Redesigning a minibinder against a Dehalococcoides acetyltransferase

The target is ribosomal protein S18-alanine N-acetyltransferase from Dehalococcoides: MTYLIRPIKDQDIPELNQIDKEAFPTMWPATNFKREMENIMAHYMVLVDEDISRGASPEISPNIWKRLWSCIRQDNGVVRQDTDCPKVIGYSAIWVMAGSAHLVSVAVRDSFRRKGFGELLLMSSLKEAIKHKCFEMTLEVRVSNIVAQNLYLKYGFAIKGIRKKYYLDNHEDALIMTLDSIDSPDFPSKLEEYKNSHTRKWKTTPGMAELAS

The starting binder has 72 residues: MSEEEMKKARKKFRKLMKELKILLKIMEESKGKPSRKREYLYMDFEPLIIKQLRELFKLDPGLRKEFLEEMS

A model of the two together, with the target as the first chain:
């Protein structure tokens, strides 16, 4: 499986709305991705399946014929859903102001969770923050989300505080976690080590251009 | 203070002013549609912007005058 992380595009919005509803079903107001794209301080990165995203090529690939045959066979009274072959796997977003990055969203489709994609989006968000010359990254995470907390601890985030009743669905507290000194000279090589370790674990074919672009 | 340091300070001032205006616009657009995330983003970013502006005002007091005129 080949995938790419790239900036958000208008064509992604329908699938991003689906992912947001899965990941944040009680969030109000719902994310307005079109308005977020107009905010020059906001940087949205989208993780896509590159094999599916190669859409209408002049040349017909064997994979496209298999997908077409699958859709045709399901016409006999079975509702075909675009989510059967999703192009967009997940996304992340940072806001950058005053040299500080805030990781405001990381979401992965439920069917693609626990496959290392959240970590890829975190790495891409850190590269984006470094590109904008940020000295730190801050985020909120549910106190119950031990998996995400451990991922952030692995990357050197430290717990800085608590926002009481931050999540409106269940009034759960958020931990405030901050990674300081991402502008240090050694951090880019640390990030490369994380990328290499991730590649070995998941046997993916990542490119730094695919993670950073 | 060198000419290069003055240019760097002015460039940083223009960037911080642009960021502050965007932050204020986002908060104004959120009236009637409250969001804890946007409230906390404002509470986190606004002090950082103001702190850095104050540091620039110590380096170049003329920037303080420009700030007050622009925010009036």
């Amino acid at each position: 499986m080949t995938y790419l992380i790239r900036p958000i595009k208008d064509q992604d919005i329908p699938e991003l709305n689906q992912i947001d509803k899965e990941a944040f079903p009680t969030m109000w107001p719902a994310t307005n991705f079109k308005r977020e794209m107009e905010n020059i301080m906001a940087h949205y990165m989208v993780l896509v399946d590159e094999d599916i995203s190669r859409g209408a090529s002049p040349e017909i690939s064997p994979n496209i014929w298999k997908r077409l045959w699958s859709c045709i066979r399901q016409d006999n009274g079975v509702v075909r859903q675009d989510t059967d072959c999703p192009k967009v796997i997940g996304y992340s977003a940072i806001w950058v102001m005053a040299g500080s990055a805030h990781l405001v969203s990381v979401a992965v489709r439920d069917s693609f969770r626990r496959k290392g994609f959240g970590e890829l989006l975190l790495m891409s968000s850190l590269k984006e923050a470094i590109k904008h010359k940020c000295f730190e990254m801050t985020l909120e995470v549910r106190v119950s989300n031990i998996v995400a907390q451990n991922l952030y601890l692995k990357y050197g985030f430290a717990i800085k505080g608590i926002r009481k009743k931050y999540y409106l669905d269940n009034h759960e507290d958020a931990l405030i976690m901050t990674l300081d000194s991402i502008d240090s000279p050694d951090f880019p090589s640390k990030l490369e080590e994380y990328k290499n370790s991730h590649t070995r674990k998941w046997k993916t074919t990542p490119g730094m251009a695919e993670l950073a672009s | 203070m060198s000419e290069e340091e003055m240019k760097k300070a002015r460039k940083k001032f223009r960037k911080l002013m642009k960021e502050l205006k965007i932050l204020l616009k986002i908060m104004e657009e959120s009236k009637g549609k409250p969001s804890r995330k946007r409230e906390y983003l404002y509470m986190d970013f606004e002090p950082l912007i103001i702190k850095q502006l104050r540091e620039l005002f110590k380096l170049d007091p003329g920037l303080r005058k420009e700030f007050l005129e622009e925010m009036s």

The site centers on the target's strand residues Trp95, Met97, Ser100, His102 and Val104. Loops supply Ile40, Met41, Ala98 and Lys164 to Leu168, and the charged Arg35, Glu36, Glu140 and Arg163 lie nearby. The binder meets this surface with two helices. All structures here are computer models, and all effects on binding are predicted from them, not measured. Each round makes substitutions in the best binder so far, called the template.

Round 1 puts isoleucine in place of Lys18, leucine in place of Arg36, methionine in place of Arg38 and valine in place of Phe45. On the target, Lys18 touches Ile40, Arg36 hydrogen-bonds to the Lys164 backbone and lies against Tyr166 and Leu168, Arg38 pairs with Glu36, and Phe45 covers Trp95, Met97, Ser100 and His102. Checked in silico, the variant looks like a downgrade and is dropped. Met38 finds the target's Trp95, but Ile18 only grazes its partner, Leu36 keeps just Tyr166, and Val45 just Met97. Losing the broad aromatic ring may matter, though no substitution is isolated.

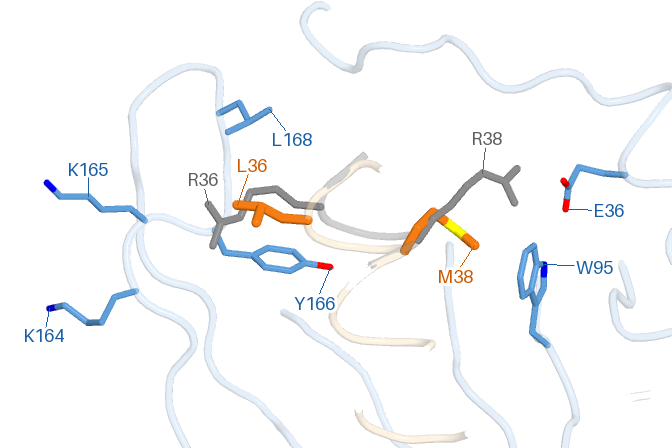
Leucine at binder position 36 and methionine at 38 near the target's Glu36, Trp95 and Tyr166, with old side chains gray, new ones orange and target residues blue. These views use one predicted model apiece and draw its polar contacts as dashes; the description keeps to bonds found in a majority of the models.

Round 2 puts phenylalanine in place of Lys18, glutamine in place of Ser30, alanine in place of Pro34 and tyrosine in place of Phe45. Ser30 has no steady partner, Pro34 brushes the target's Trp28 and Pro29, and the other two sit as before. In simulations of the complex, the variant is predicted to bind more favorably, and it becomes the template. Tyr45 hydrogen-bonds to the target's backbone at Trp95, Ser100 and His102 while keeping most of the ring's packing. Phe18 rests on the target's Ile40, Gln30 grazes Arg35, and Ala34 makes no lasting contact. A hydroxyl that satisfies backbone groups is a plausible source of the gain, but all four substitutions share the credit.

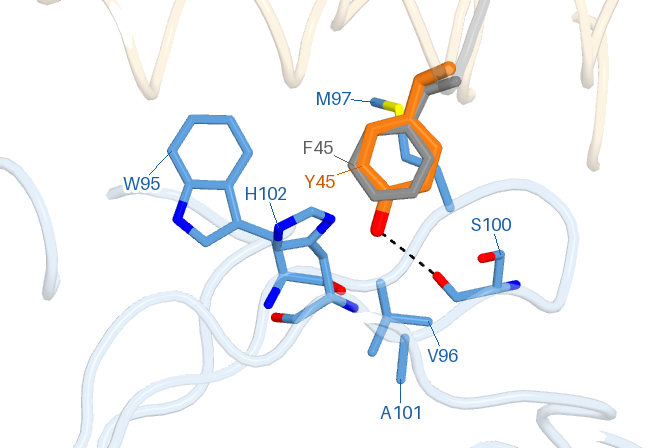
Tyrosine in place of the binder's Phe45, beside the target's Trp95, Met97, Ser100 and His102.

Round 3 puts tryptophan in place of Glu29, which now has no steady partner, and leucine in place of Ile49, which skims the target's Met97 and Ala98. According to the prediction, the variant binds far worse, so the template stands. The model cannot place it reliably, and the sparse original contacts do not explain why.

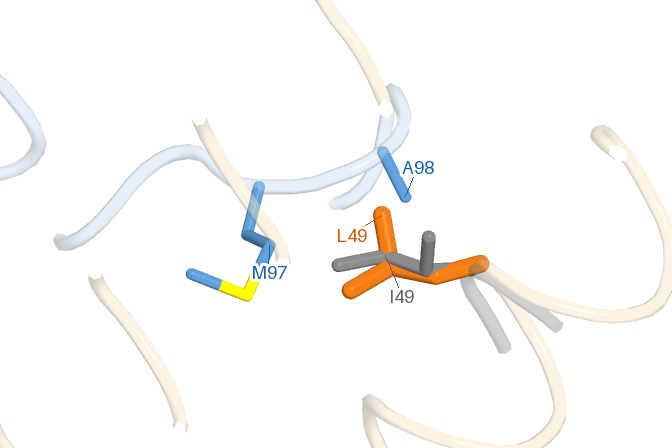
Leucine in place of the binder's Ile49, near the target's Met97 and Ala98.

Round 4 puts methionine alone in place of Arg38, which forms a salt bridge with the target's Glu36 and leans on Trp95. The computed result is an upgrade, and Met38 is carried forward. It keeps the Trp95 contact, while the binder's Gln30, Lys37 and Leu41 gain contacts with the target's Arg35, Ser105 and Val104, respectively. A flexible nonpolar chain apparently suits the tryptophan ring well enough to outweigh the lost salt bridge. Its companions in round 1 may have masked this benefit.

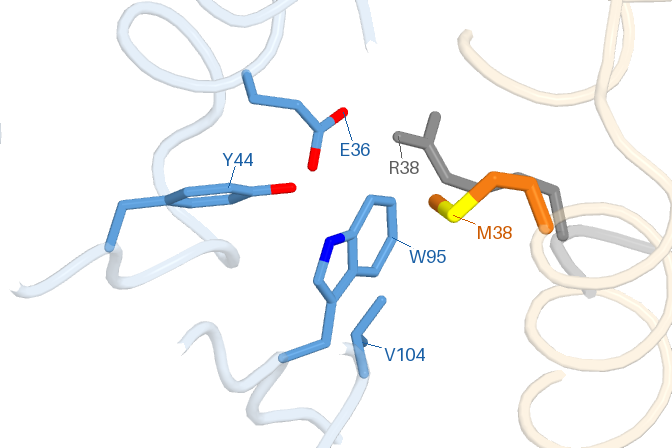
Methionine in place of the binder's Arg38, among the target's Glu36, Tyr44, Trp95 and Val104.

Round 5 puts asparagine in place of Leu23, which rests on the target's Met97, and leucine in place of Lys33, which grazes Pro29. From the simulations, the variant is expected to bind much less favorably, and it is discarded. Both new residues keep the old partners, but the contacts gained in round 4 vanish. A polar amide may be a poor neighbor for methionine, although Leu33 could also be responsible.

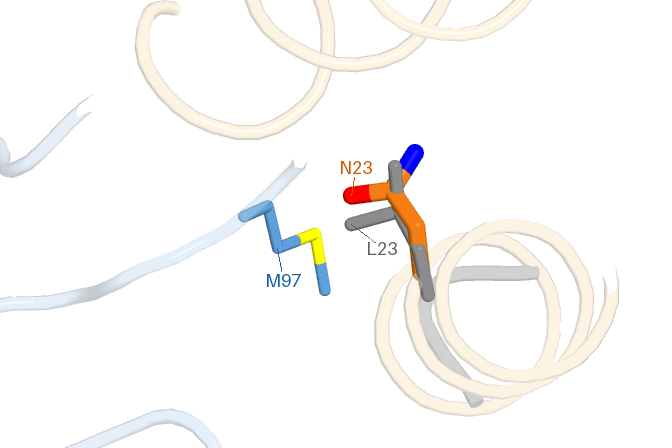
Asparagine in place of the binder's Leu23, next to the target's Met97.

Round 6 puts glutamine in place of Arg36, which now hydrogen-bonds to the target's Lys165 backbone and lies along Tyr166 and Leu168. Predicted binding is about the same, and the template keeps arginine. Gln36 bonds to the Tyr166 backbone and still touches Leu168, suggesting that a neutral polar chain can serve here.

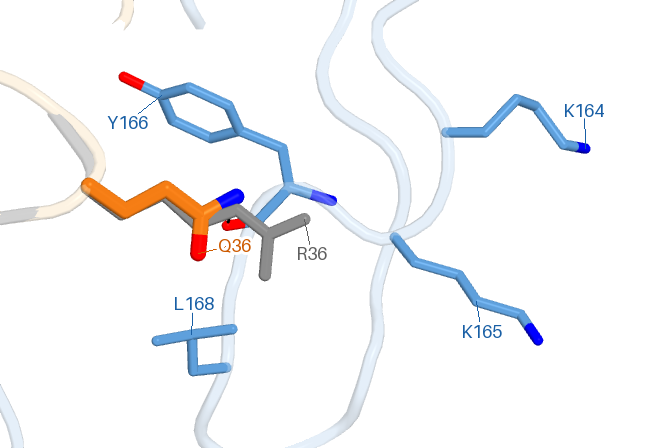
Glutamine in place of the binder's Arg36, beside the target's Lys164, Lys165, Tyr166 and Leu168.

Round 7 puts alanine in place of Ile26, which touches the target's Trp95, and leucine in place of Arg36 on the Tyr166 loop. In silico this is a downgrade, and neither is kept. Ala26 no longer reaches Trp95, and Leu36 retains its packing but cannot hydrogen-bond through its side chain. The binder's Phe18 and Glu19 also leave the target's Met41. Either a gap beside the tryptophan or the missing bond could account for the loss.

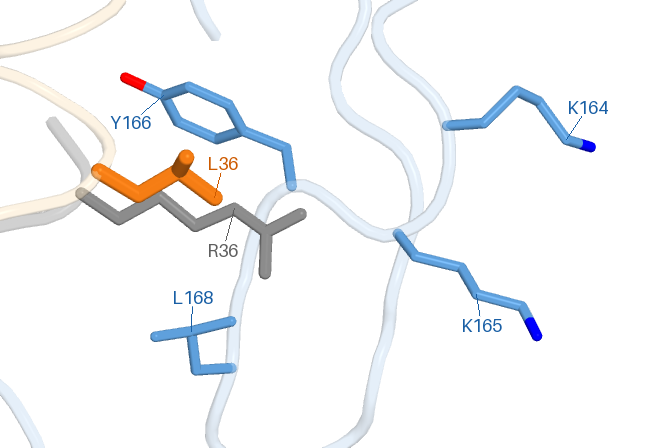
Leucine in place of the binder's Arg36, beside the target's Lys165, Tyr166 and Leu168.

Round 8 puts isoleucine in place of Leu23, glutamine in place of Lys37, valine in place of Leu41 and aspartate in place of Gln52. On the target, Leu23 touches Met97, Lys37 bonds to Ser105 and the Val104 backbone, Leu41 covers Trp95, His102 and Val104, and Gln52 bonds to the Ala98 backbone. Computed binding is far less favorable, and the template stays. No dependable binding position emerges. Three of the substitutions shorten side chains that reach the target, which may remove too much support at once.

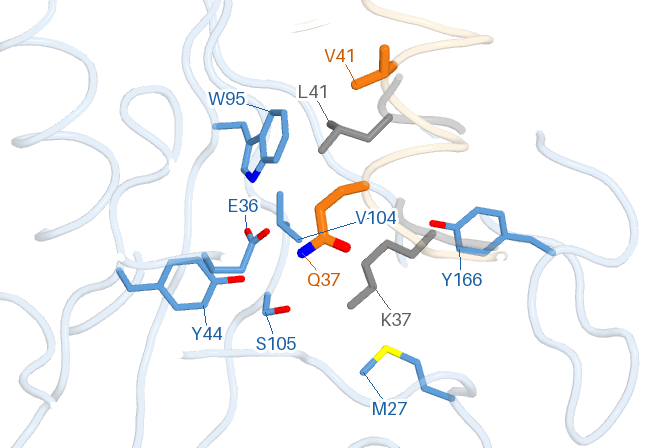
Glutamine at binder position 37 and valine at 41, laid onto the template's pose near the target's Trp95, Val104 and Ser105.

Round 9 puts aspartate in place of Glu19 and isoleucine in place of Tyr42. Glu19 touches the target's Met41 and Met97 and bonds to the Ala98 backbone, while Tyr42 rests on Trp95. The variant is predicted to bind worse and is set aside. Asp19 keeps the bond and Met97 but misses Met41, and Ile42 has no steady partner. Both positions may need the reach of the larger residue.

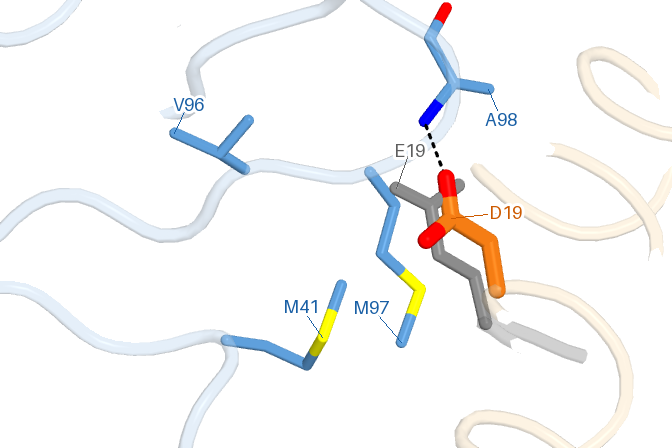
Aspartate in place of the binder's Glu19, near the target's Met41, Met97 and Ala98.

Round 10 again puts aspartate in place of Glu19, now with valine in place of Leu23, another neighbor of the target's Met97. The calculation shows a large downgrade, leaving the template unchanged. Both still touch Met97, but binder positions 18, 19 and 22 all lose the target's Met41, and Ile26 loses Trp95. Shortening two residues on one face probably unseats the first helix.

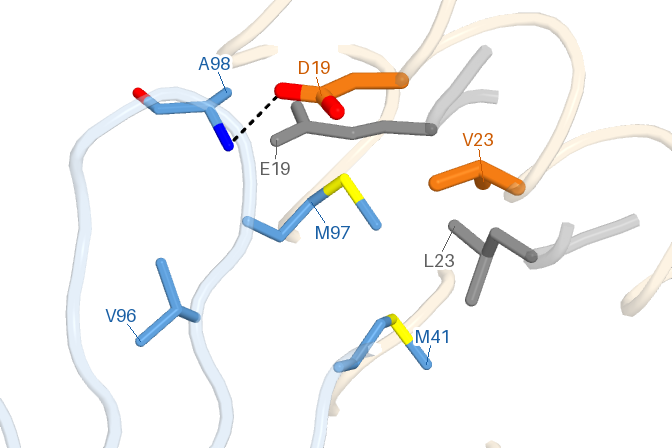
Aspartate at binder position 19 and valine at 23, near the target's Met41, Met97 and Ala98.

Round 11 puts arginine in place of Lys33, phenylalanine in place of Arg36, valine in place of Leu41 and phenylalanine in place of Leu48. On the target, the old residues meet Pro29, the Tyr166 loop, the Trp95 to Val104 strands and Ala98, respectively. In simulations the variant is predicted to bind far less favorably, and it is not retained. Arg33 changes little, while Phe36 adds the target's Met27 and Tyr167, and Phe48 adds Ser100 and Phe135. However, position 36 loses its hydrogen bond and Val41 falls short of Val104. Touching more of the target need not mean fitting it better.

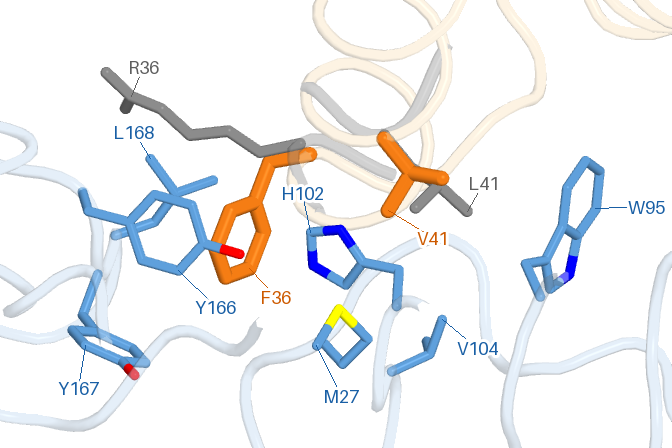
Phenylalanine at binder position 36 and valine at 41, with the target's Met27, Trp95, His102, Val104 and Tyr166.

Round 12 puts threonine in place of Ser2, which has no steady contact with the target. Predicted binding is essentially unchanged, and serine stays. Thr2 finds no partner either, as fits a conservative change outside the interface.

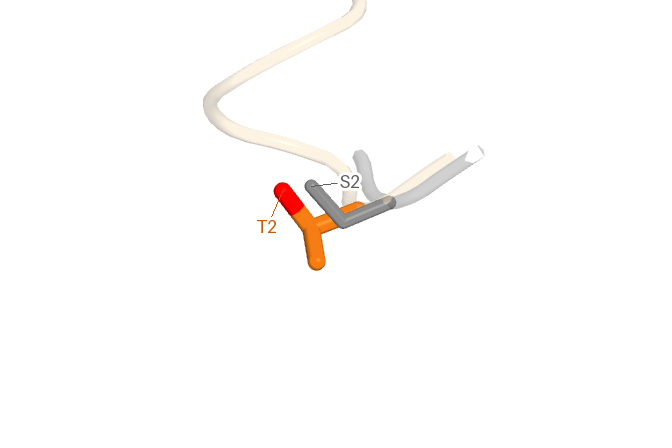
Threonine in place of the binder's Ser2, with no target residue close enough to show.

Round 13 puts tryptophan in place of Glu19, serine in place of Gln30, phenylalanine in place of Tyr40 and isoleucine in place of Gln52. On the target, Glu19 and Gln52 bond to the Ala98 backbone, Gln30 bonds to Arg35, and Tyr40 lies against Arg163 and Tyr166. In silico the variant is a severe downgrade and is dropped. Its placement is too uncertain to assign contacts. Removing both polar partners of Ala98 is one possible cause, and the bulk of tryptophan is another.

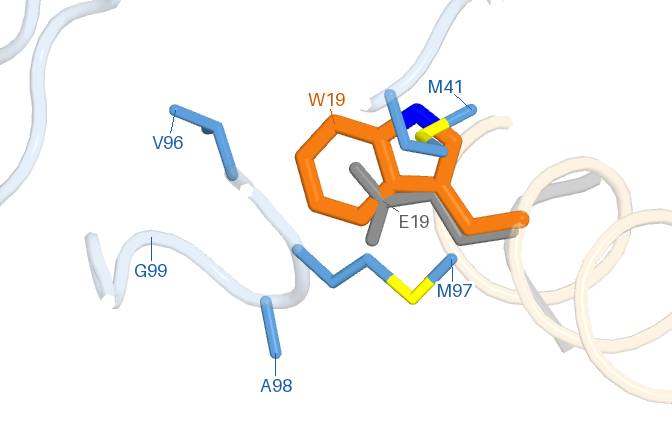
Tryptophan in place of the binder's Glu19, laid onto the template's pose near the target's Met41, Met97 and Ala98.

Round 14 puts glutamate in place of Ile22, phenylalanine in place of Leu23, isoleucine in place of Arg36 and glycine in place of Asp44. On the target, Ile22 touches Ile40 and Met41, Leu23 touches Met97, Arg36 holds the Tyr166 loop, and Asp44 pairs with Arg163 despite the like charge of nearby Glu140. Modelled binding is much less favorable, so the template stands. Phe23 adds the target's Met41 and Trp95, but Glu22 loses Met41, Ile36 keeps only Tyr166, and Gly44 gives up the salt bridge. A charge on a nonpolar patch and a helix-weakening glycine could both contribute.

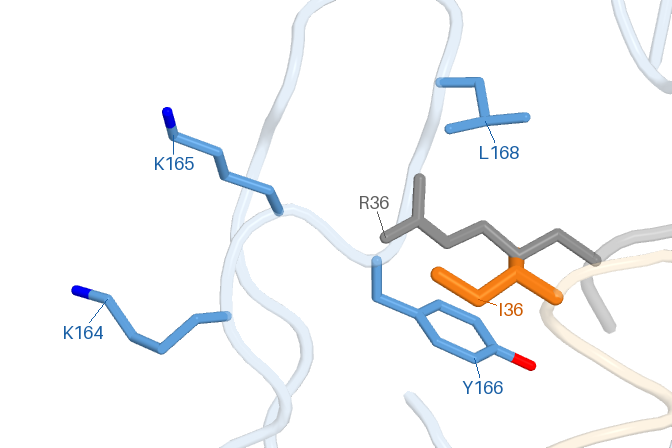
Isoleucine in place of the binder's Arg36, beside the target's Lys165, Tyr166 and Leu168.

Round 15 puts tyrosine in place of Ile26, a neighbor of the target's Trp95. The variant is predicted to bind worse, and isoleucine stays. Tyr26 keeps Trp95 and adds Asn39, but the binder's Gln52 no longer packs against the target's Ala98. The larger ring may shift the binder. Together with round 7, this suggests that a medium-sized side chain fits here.

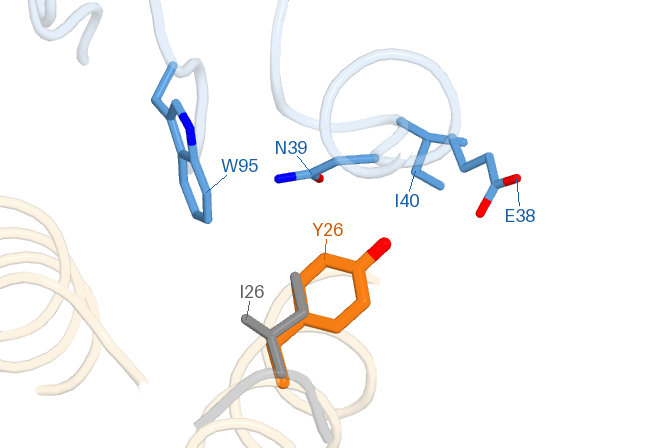
Tyrosine in place of the binder's Ile26, near the target's Asn39, Ile40 and Trp95.

Round 16 puts aspartate in place of Pro47 and tyrosine in place of Phe57, neither of which steadily touches the target. The computed result is an upgrade, and both enter the template. The new residues also lack steady partners, so contacts do not explain the gain. Removing a proline may steady the second helix, but that substitution is not tested alone.

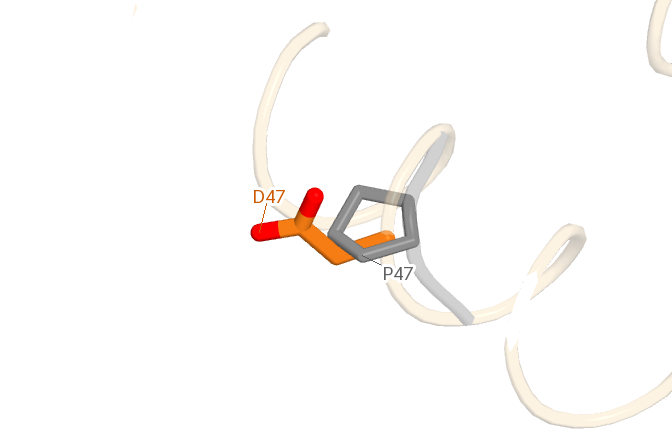
Aspartate in place of the binder's Pro47, with no target residue close enough to show.

This template is the best design overall, predicted to bind far better than the start, with a confidently modelled interface. It carries Phe18, Gln30, Ala34 and Tyr45 from round 2, Met38 from round 4, and Asp47 and Tyr57 from round 16.

Its sequence is: MSEEEMKKARKKFRKLMFELKILLKIMEEQKGKASRKMEYLYMDYEDLIIKQLRELYKLDPGLRKEFLEEMS

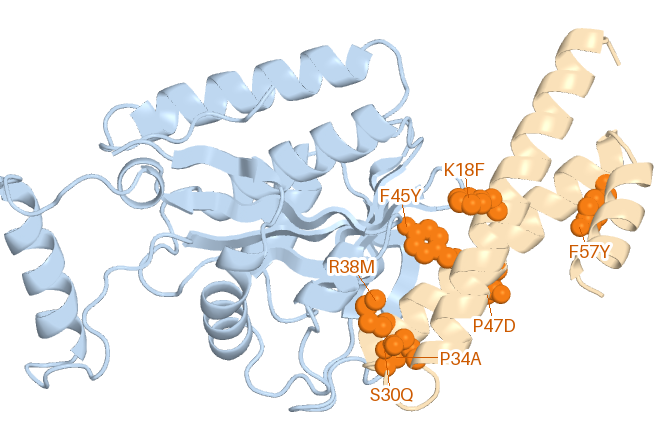
The whole final complex, with the target pale blue, the binder pale orange and side chains that differ from the start as orange spheres.

The predictions favor a binder that covers the target's Trp95, Met97, Ile40 and Met41 with well-fitted nonpolar side chains: Phe18, Ile22, Leu23, Ile26, Met38, Leu41 and Tyr42. They also favor polar groups that reach the target's backbone, with Tyr45 bonding to the central strands, Glu19 and Gln52 to Ala98, and Lys37 to Val104. At the edge, the binder's Tyr40 and Asp44 meet the target's Arg163, and position 36 accepts arginine or glutamine against the Tyr166 loop.

The predictions disfavor variants with shorter residues at binder positions 19, 23, 41 or 45, polar residues at 22 or 23, or a nonpolar residue at 36, although all of this evidence comes from combined substitutions. Extra bulk at position 26 is disfavored on its own. For this target, the models prefer close nonpolar packing and backbone hydrogen bonds to simply touching more residues.